# Swapping residues in an antibody Fv against a UPAR/Ly6 domain protein

The target is a UPAR/Ly6 domain-containing protein from Oncorhynchus.

Target sequence: VFVFCTGFLLFTVDCCGLRCNLCIGNGCRNTVETCRIDHDTCATVIFKYPLPISYFKRCMKMSAYMLLGSNKDIDAYCCTTNQCN

Starting Fv, with heavy (H:) and light (L:) residues numbered sequentially along each chain: VH: DVQLQESGPSLVKPSQTLSLTCSVTGDSVTSGAWSWIRKFPGNRLEYMGYVLSNGTIIYNPSLKSRISITRDTSKNQYYLDLNSVTTEDTATYYCANISRNYWGQGTLVTVSA VL: DIVLTQSPATLSVTPGNSVSLSCRASQSIDFLLHWYQQKSHESPRLLIKFATQLQSGIPSRFSGSGSGTDFTLSINSVETEDFGMYFCQQLDDDPLTFGGGTKLEIK

Modelled complex:
Amino acid sequence: VFVFCTGFLLFTVDCCGLRCNLCIGNGCRNTVETCRIDHDTCATVIFKYPLPISYFKRCMKMSAYMLLGSNKDIDAYCCTTNQCN
Amino acid sequence: DVQLQESGPSLVKPSQTLSLTCSVTGDSVTSGAWSWIRKFPGNRLEYMGYVLSNGTIIYNPSLKSRISITRDTSKNQYYLDLNSVTTEDTATYYCANISRNYWGQGTLVTVSA
Amino acid sequence: DIVLTQSPATLSVTPGNSVSLSCRASQSIDFLLHWYQQKSHESPRLLIKFATQLQSGIPSRFSGSGSGTDFTLSINSVETEDFGMYFCQQLDDDPLTFGGGTKLEIK
């Protein structure tokens, strides 16, 4: 079996990079974004303050996600499979 | 009551290593993210790097070959080493935890022959 | 690197008047932006977190707005203690970066 891009694409490998749900703010509807090469996780970030913006979902770099989660006013969750957030 | 205090030399010669200590009281250096930030003459701020709670360290790429950030949990301190300094490294150096809004008072380091 | 461009570089104002300071990001950072005040010989003081959230202990005359690439810090009825430098900072991607600052000075 030859695959022209054999580090390629012919199996379950997702060569297009991670895809995450994108949603900003209360009542938002998910759309899908393809992550930039330097964004390696899908995040959900919930702000305890203030109203009305209370959460978002998007691609994030893991280090940025961890920095946000160290804030006591934020609950943050991440995952690394397509649209897992 | 959390306090951060920078300590180290105020004068360093070119080509030497600048070494600073941040002493933290009131919180653990293992909780949250701990940073070094500097302010140049002329009021430009630069985020030098930070260490995350899991030990991962993120350096500013502009400094990556010269910078080291470490911590000592038994002393509740973290450190900055900046190698091969030049006069362009003259700045006020801050230790900080921006996610918890903690800042040290800052220490001026002058690099001069 | 995400570049934050602040304008104006200097803003002169008579106490009692209101001002707005601009920060523009080179790419969308959604609302992952903080505003700081820094007076001479002091550490930065967090004013606004995440573009719009007033930090505890900061007077309500300060407010933040914007998202994406364009952000504004507003100060209603400037007081004499408000003079100094103002910086925006993004938290979206490494390296974390600051804007070049706006100096607010008495007219």
């Amino acid at each position: 079996v030859f695959v022209f891009c054999t580090g390629f694409l012919l199996f379950t490998v997702d060569c297009c990079g991670l895809r995450c749900n994108l949603c900003i703010g209360n009542g938002c509807r998910n759309t899908v974004e393809t992550c930039r090469i330097d964004h390696d996780t899908c995040a959900t970030v919930i702000f305890k303050y203030p109203l009305p913006i209370s959460y978002f979902k998007r691609c994030m770099k893991m280090s940025a996600y961890m920095l946000l989660g160290s804030n006591k006013d934020i609950d943050a969750y991440c995952c690394t499979t397509n649209q897992c957030n | 009551d959390v306090q951060l205090q920078e300590s180290g030399p105020s004068l360093v010669k070119p080509s030497q290593t600048l070494s600073l200590t941040c002493s933290v009281t009131g919180d653990s250096v293992t909780s949250g993210a701990w940073s070094w930030i500097r302010k140049f003459p002329g009021n430009r701020l630069e985020y030098m790097g930070y260490v995350l709670s899991n030990g991962t360290i993120i350096y500013n790429p502009s400094l990556k070959s010269r910078i080291s950030i470490t911590r000592d949990t038994s002393k509740n301190q973290y450190y900055l080493d900046l190698n091969s300094v030049t006069t362009e490294d003259t700045a006020t150096y801050y230790c900080a935890n921006i996610s918890r809004n903690y800042w040290g008072q800052g220490t001026l380091v002058t690099v001069s022959a | 690197d995400i570049v934050l461009t602040q304008s104006p570089a200097t803003l002169s104002v008579t106490p009692g008047n209101s001002v707005s300071l601009s920060c523009r990001a080179s790419q969308s950072i959604d609302f992952l932006l903080h505003w700081y005040q820094q007076k001479s010989h002091e550490s930065p003081r967090l004013l606004i977190k995440f573009a719009t959230q007033l930090q505890s202990g900061i007077p309500s005359r300060f407010s933040g707005s914007g998202s994406g690439t364009d952000f504004t810090l507003s100060i209603n009825s400037v007081e004499t203690e408000d003079f100094g430098m103002y910086f925006c900072q993004q938290l979206d991607d490494d390296p974390l970066t600051f804007g070049g600052g706006t100096k607010l000075e008495i007219k």

Every structure and binding outcome here comes from computation, and none has been measured.

## Step 1: H:G32F and L:L91F

With H:G32F and L:L91F, the modelled complex seems more loosely bound than the start. In CDR-H1, H:G32 only grazes target S70, and the phenylalanine now lies against it. In CDR-L3, L:L91 brushes target A64 and L67, while its replacement brushes only A64. Elsewhere, H:Y50 picks up target L67 and H:S99 stops packing against target N71.

Two new rings may be more bulk than this helical face of the target accepts, though we cannot tell which is responsible. The starting design remains the incumbent, the best so far and the one we build on.

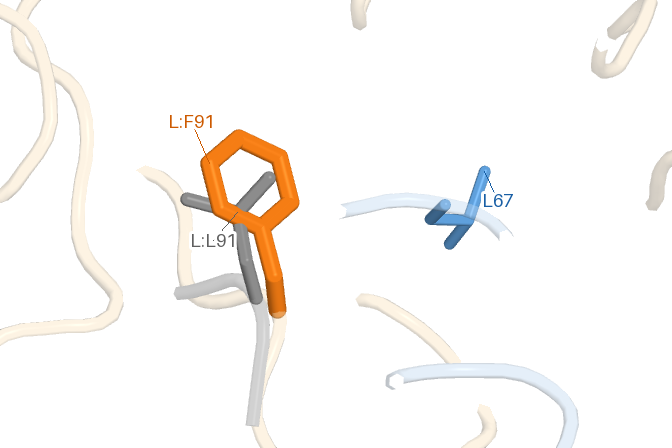
L:L91F beside target L67, with the old side chain in gray, the new one in orange and the target in blue. These views use one predicted model apiece and draw its polar contacts as dashes; only those that persist from model to model count as bonds in the text.

## Step 2: L:F31D

The binder with L:F31D is predicted to bind less avidly than the incumbent. The CDR-L1 phenylalanine rests on a hydrophobic patch formed by target I24, F47 and F56, whereas aspartate hardly reaches F56. Putting a carboxylate beside that patch probably costs hydration without supplying a partner for the charge. We keep L:F31.

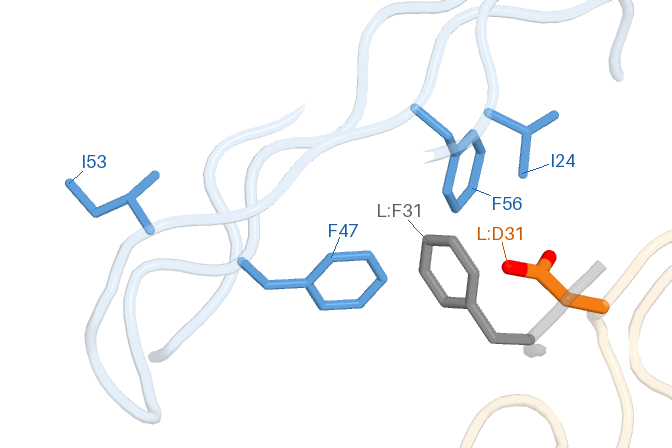
L:F31D with target I24, F47, I53 and F56.

## Step 3: H:N101D and L:F31I

With H:N101D and L:F31I, the predicted grip on the target is about the same. Position H:101, in CDR-H3, makes no lasting contact in either form. L:I31 retains target F56 but lets go of I24 and F47.

Around them, H:S99 trades packing against target S70 for a hydrogen bond to the L67 backbone, and L:D92 gains a salt bridge to target R36. L:L32 loses target L68, and L:K49 loses its bridge to target D73. The gains and losses appear to cancel, and neither swap is kept.

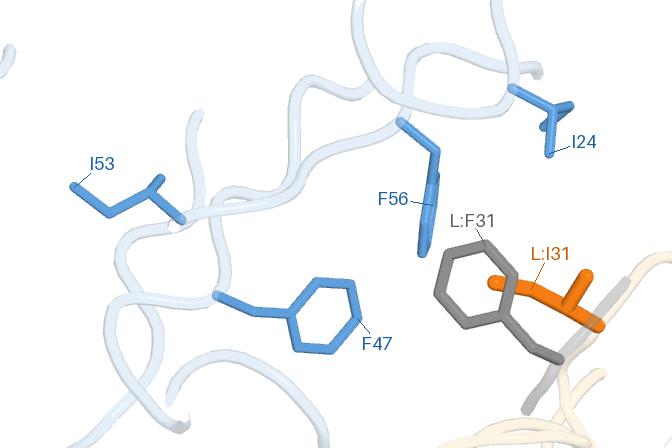
L:F31I with target I24, F47, I53 and F56.

## Step 4: L:L32N and L:Q53E

With L:L32N and L:Q53E, the complex is predicted to be far more loosely bound. In the incumbent, L:L32 of CDR-L1 sits against target F56 and L68, and L:Q53 of CDR-L2 against target P50. The variant cannot be placed reliably on the target, so there are no new contacts to read. Both swaps add polarity opposite nonpolar side chains, and either could be the cause. Both are dropped.

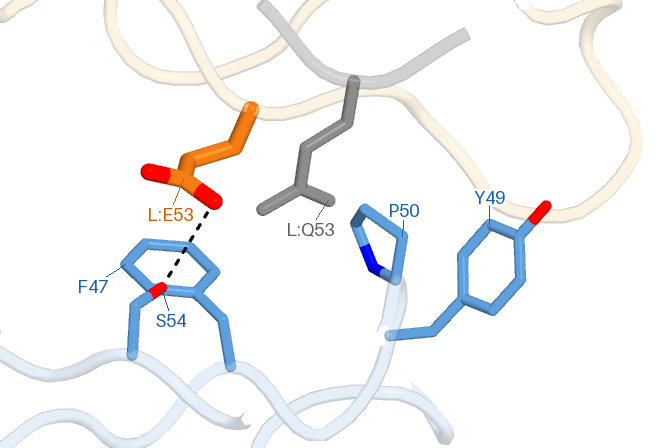
L:Q53E with target F47, Y49, P50 and S54.

## Step 5: L:K49R

The binder with L:K49R is expected to bind about as avidly as the incumbent. This framework lysine forms a salt bridge with target D73, and arginine forms the same one. Either positive side chain seems adequate, so the lysine stays.

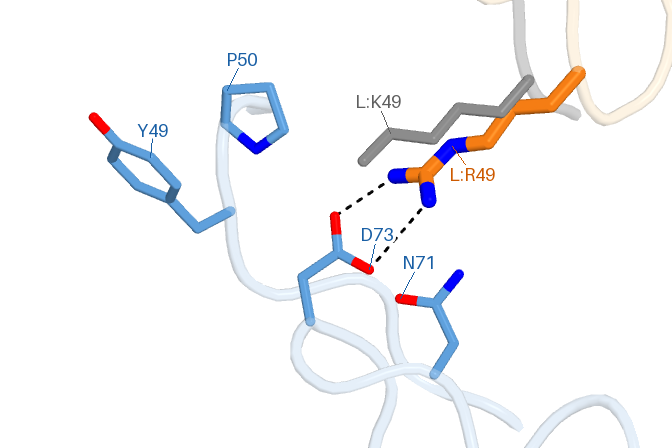
L:K49R with target Y49, P50, N71 and D73.

## Step 6: L:D30V

With L:D30V, the binder is predicted to grip the target better. The CDR-L1 aspartate lies against target R58 and forms a salt bridge with it. Valine gives up the bridge but still packs against R58, and it also reaches target I24. Elsewhere, H:R100 comes close to the similarly charged target K72.

An exposed salt bridge often earns little, because water solvates both partners well. Covering I24 and the aliphatic stem of R58 is plausibly worth more, particularly as L:D92 is available to pair with that arginine. This variant becomes the incumbent.

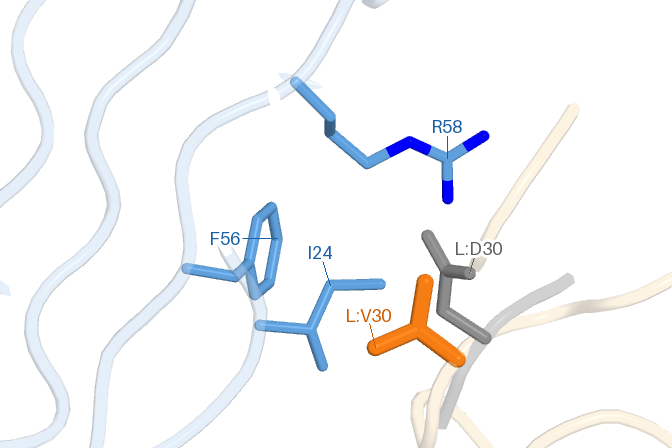
L:D30V with target I24, F56 and R58.

## Step 7: L:F31L and L:L32I

With L:F31L and L:L32I, the modelled complex seems just as tightly bound. L:F31 now contacts target F47 and F56, and leucine keeps only F47. L:I32 meets target F56 and L68 as its predecessor does, while L:L91 settles against target L67. Enough hydrophobic cover apparently survives these conservative swaps, but the incumbent stands.

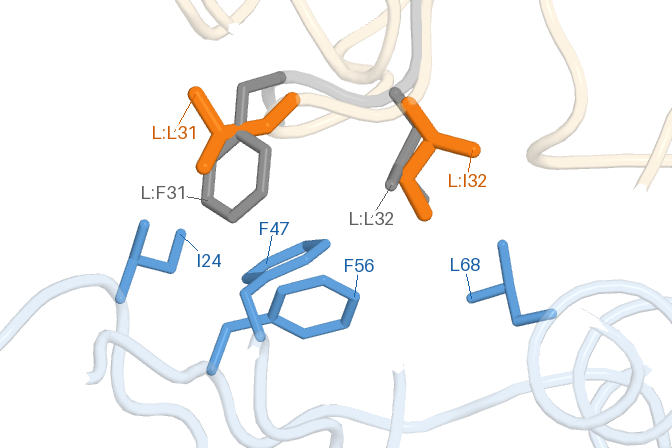
L:F31L and L:L32I with target I24, F47, F56 and L68.

## Step 8: L:F31N

The binder with L:F31N is predicted to bind more avidly than the incumbent. Asparagine keeps the contact with target F47 and loses the one with F56, and H:R100 is no longer close to target K72.

Relief of that repulsion may help, but the contacts do not really explain the gain. Position L:31 evidently can do without a ring. The contrast with aspartate may come down to charge, although aspartate was tried beside L:D30 and asparagine beside L:V30. We carry L:N31 forward with the valine.

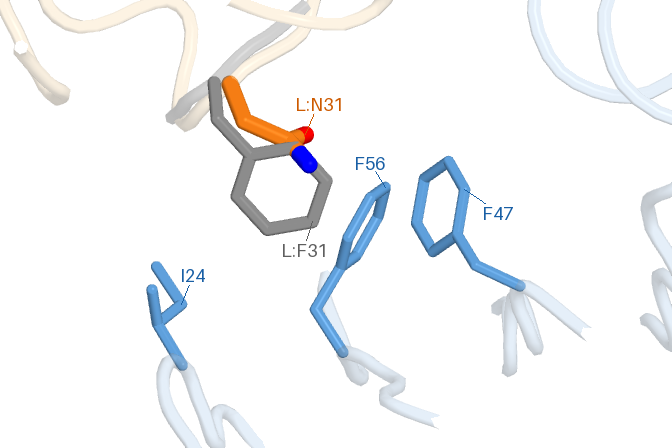
L:F31N with target I24, F47 and F56.

## Step 9: H:Y50T and L:L32V

With H:Y50T and L:L32V, the computed grip is worse. In CDR-H2, H:Y50 only skims target S63, and threonine packs against target L67 instead. Its neighbours come loose, with H:L52 losing target S63 and H:N54 losing target M66. L:V32 still reaches target F56 and L68, and L:D94 adds a backbone hydrogen bond to target K61.

The cost could lie in the disturbed CDR-H2 or in thinner packing from the shorter valine. Neither swap is kept.

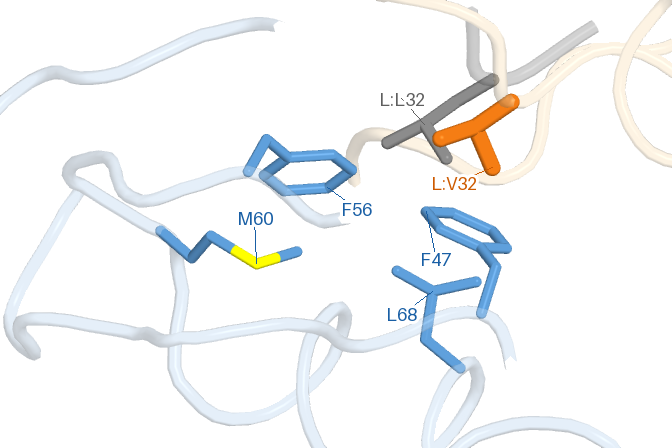
L:L32V with target F47, F56, M60 and L68.

## Step 10: L:V30I and L:F50W

With L:V30I and L:F50W, the modelled complex seems far more tightly bound. Isoleucine keeps the valine's contacts with target I24, F56 and R58 and extends to I53. In CDR-L2, tryptophan retains the phenylalanine's packing against target F47, L68 and I74, adds L51 and N71, and hydrogen-bonds to Y49 and D73.

Nearby, L:N31 gains a hydrogen bond to the backbone of target I53, and L:T52 meets target P52 while L:Q53 leaves P50. H:Y50 also picks up target L67. The indole offers a broader surface and a polar NH, which would suit a hydrophobic site with a polar rim, but the two swaps arrive together and share the credit. Both enter the incumbent.

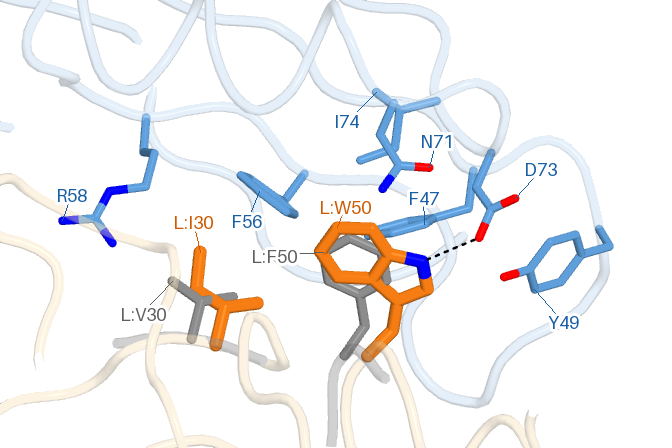
L:F50W and L:V30I with target F47, Y49, F56, R58, N71, D73 and I74.

## Step 11: L:I30K

The binder with L:I30K is expected to bind far less avidly than the incumbent. Lysine still lies along target I24, F56 and R58, but it loses I53 and brings a positive charge up to R58. Three hydrogen bonds also disappear: the backbone bond between H:S99 and target N71, L:N31 to target I53, and L:W50 to target Y49. Repulsion at this one position probably unsettles the wider interface. We keep the isoleucine.

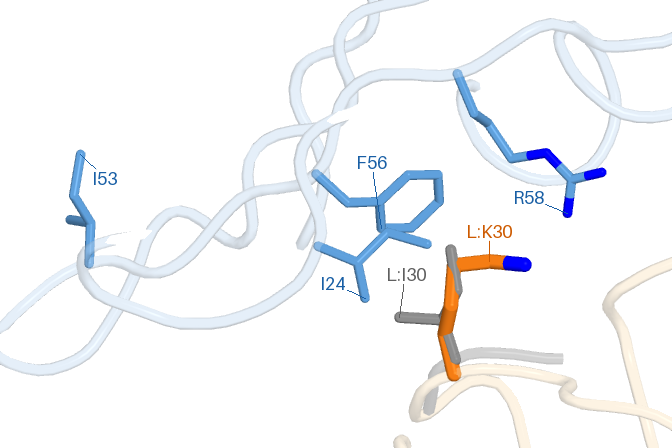
L:I30K with target I24, I53, F56 and R58.

## Step 12: L:I30F and L:L96M

With L:I30F and L:L96M, the binder is predicted to grip far worse. L:F30 holds target I24 and R58 but misses I53 and F56. In CDR-L3, methionine keeps the leucine's contact with target L67 and adds A64. L:Q53 regains target P50 and bonds to the Y49 backbone, yet the same three hydrogen bonds vanish as with lysine.

That shared pattern suggests the ring fits poorly at L:30, although the methionine may contribute. The incumbent is unchanged.

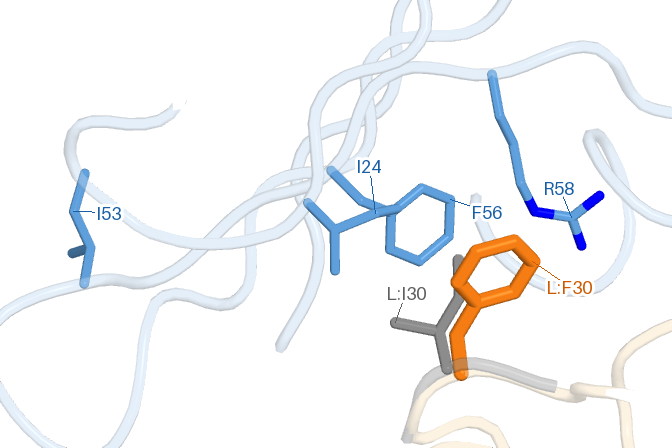
L:I30F with target I24, I53, F56 and R58.

## Step 13: L:L96I

With L:L96I, the computed complex seems about as tightly bound as the incumbent. Both isomers rest against target L67, so this contact appears indifferent to where the side chain branches. The leucine stays.

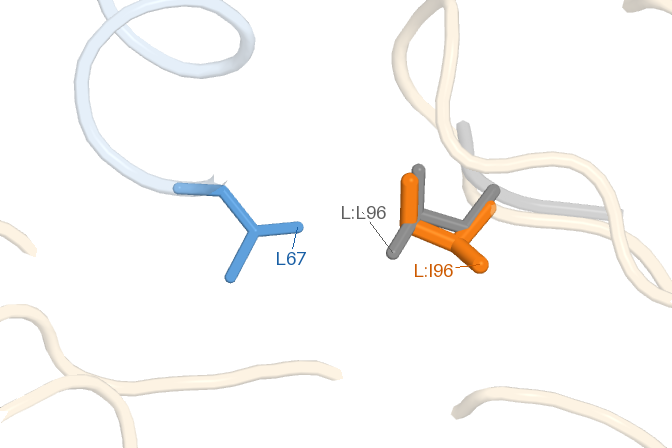
L:L96I with target L67.

## Step 14: L:L32A and L:D94R

The binder with L:L32A and L:D94R is predicted to bind far less avidly. Alanine abandons target F56 and L68 and merely grazes R58. In CDR-L3, L:D94 packs against target K61 and hydrogen-bonds to S63, whereas arginine loses both interactions and confronts K61 with a like charge.

The Fv shifts on the target, pulling H:L52 and H:I58 off target S63 and H:S99 off target N71. New backbone-mediated hydrogen bonds link H:R100, L:S28 and L:I29 to target S70, R36 and R58, respectively, but do not compensate. Lost packing and charge reversal are both credible causes, and we discard both swaps.

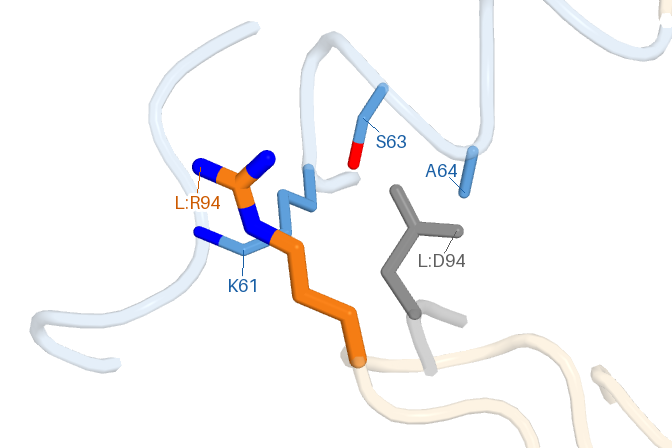
L:D94R with target K61, S63 and A64.

## Step 15: H:N54Q

With H:N54Q, the predicted grip is about the same. Either amide lies against target M66 from CDR-H2, and the extra methylene finds no new partner. The incumbent keeps H:N54.

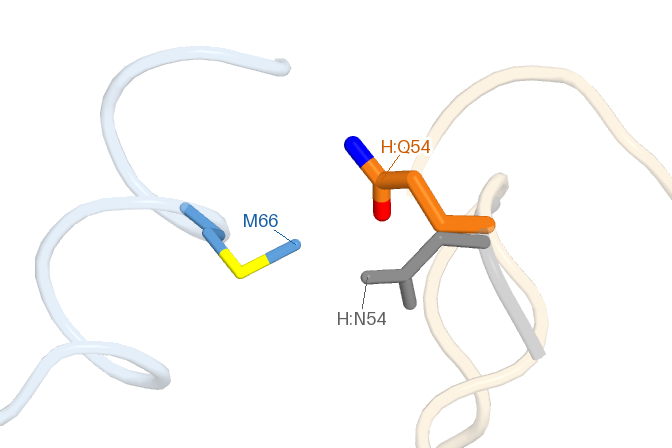
H:N54Q with target M66.

## The design with L:D30I, L:F31N and L:F50W

The best design is the one from step 10. It differs from the start at three light-chain positions, has a confidently modelled interface and is predicted to bind far better.

Final sequence: VH: DVQLQESGPSLVKPSQTLSLTCSVTGDSVTSGAWSWIRKFPGNRLEYMGYVLSNGTIIYNPSLKSRISITRDTSKNQYYLDLNSVTTEDTATYYCANISRNYWGQGTLVTVSA VL: DIVLTQSPATLSVTPGNSVSLSCRASQSIINLLHWYQQKSHESPRLLIKWATQLQSGIPSRFSGSGSGTDFTLSINSVETEDFGMYFCQQLDDDPLTFGGGTKLEIK

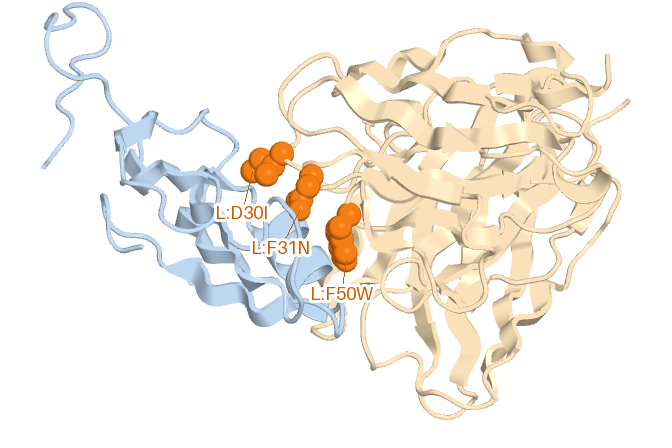
The whole final complex, with the target in pale blue, the binder in pale orange and the side chains of L:I30, L:N31 and L:W50 as orange spheres.

## What this target wants from a binder

The predictions favor a light chain that covers the hydrophobic surface around target I24, F47, F56 and L68. At L:30 they prefer a branched aliphatic residue, with isoleucine best in combination with tryptophan at L:50, which supplies both packing and hydrogen bonds. At L:31 they favor a neutral asparagine able to bond to the target backbone. Leucine or isoleucine appears to suit L:32, since every variant with something smaller or polar there fares worse, though each also carries a second swap.

Around this core, the favored design matches charges. It has lysine or arginine at L:49 for target D73, and aspartates at L:92, L:93 and L:94 facing target R58, R36 and K61. CDR-H2 and an aliphatic L:96 cover target S63, M66 and L67, while H:S99 hydrogen-bonds to target S70 and N71. Conservative swaps at L:49, L:96 and H:54 make little predicted difference.

The clearest things to avoid are a positive charge at L:30 and a negative one at L:31. On the weaker evidence of paired swaps, the predictions also discourage phenylalanine at L:30, H:32 or L:91, threonine at H:50, glutamate at L:53 and arginine at L:94.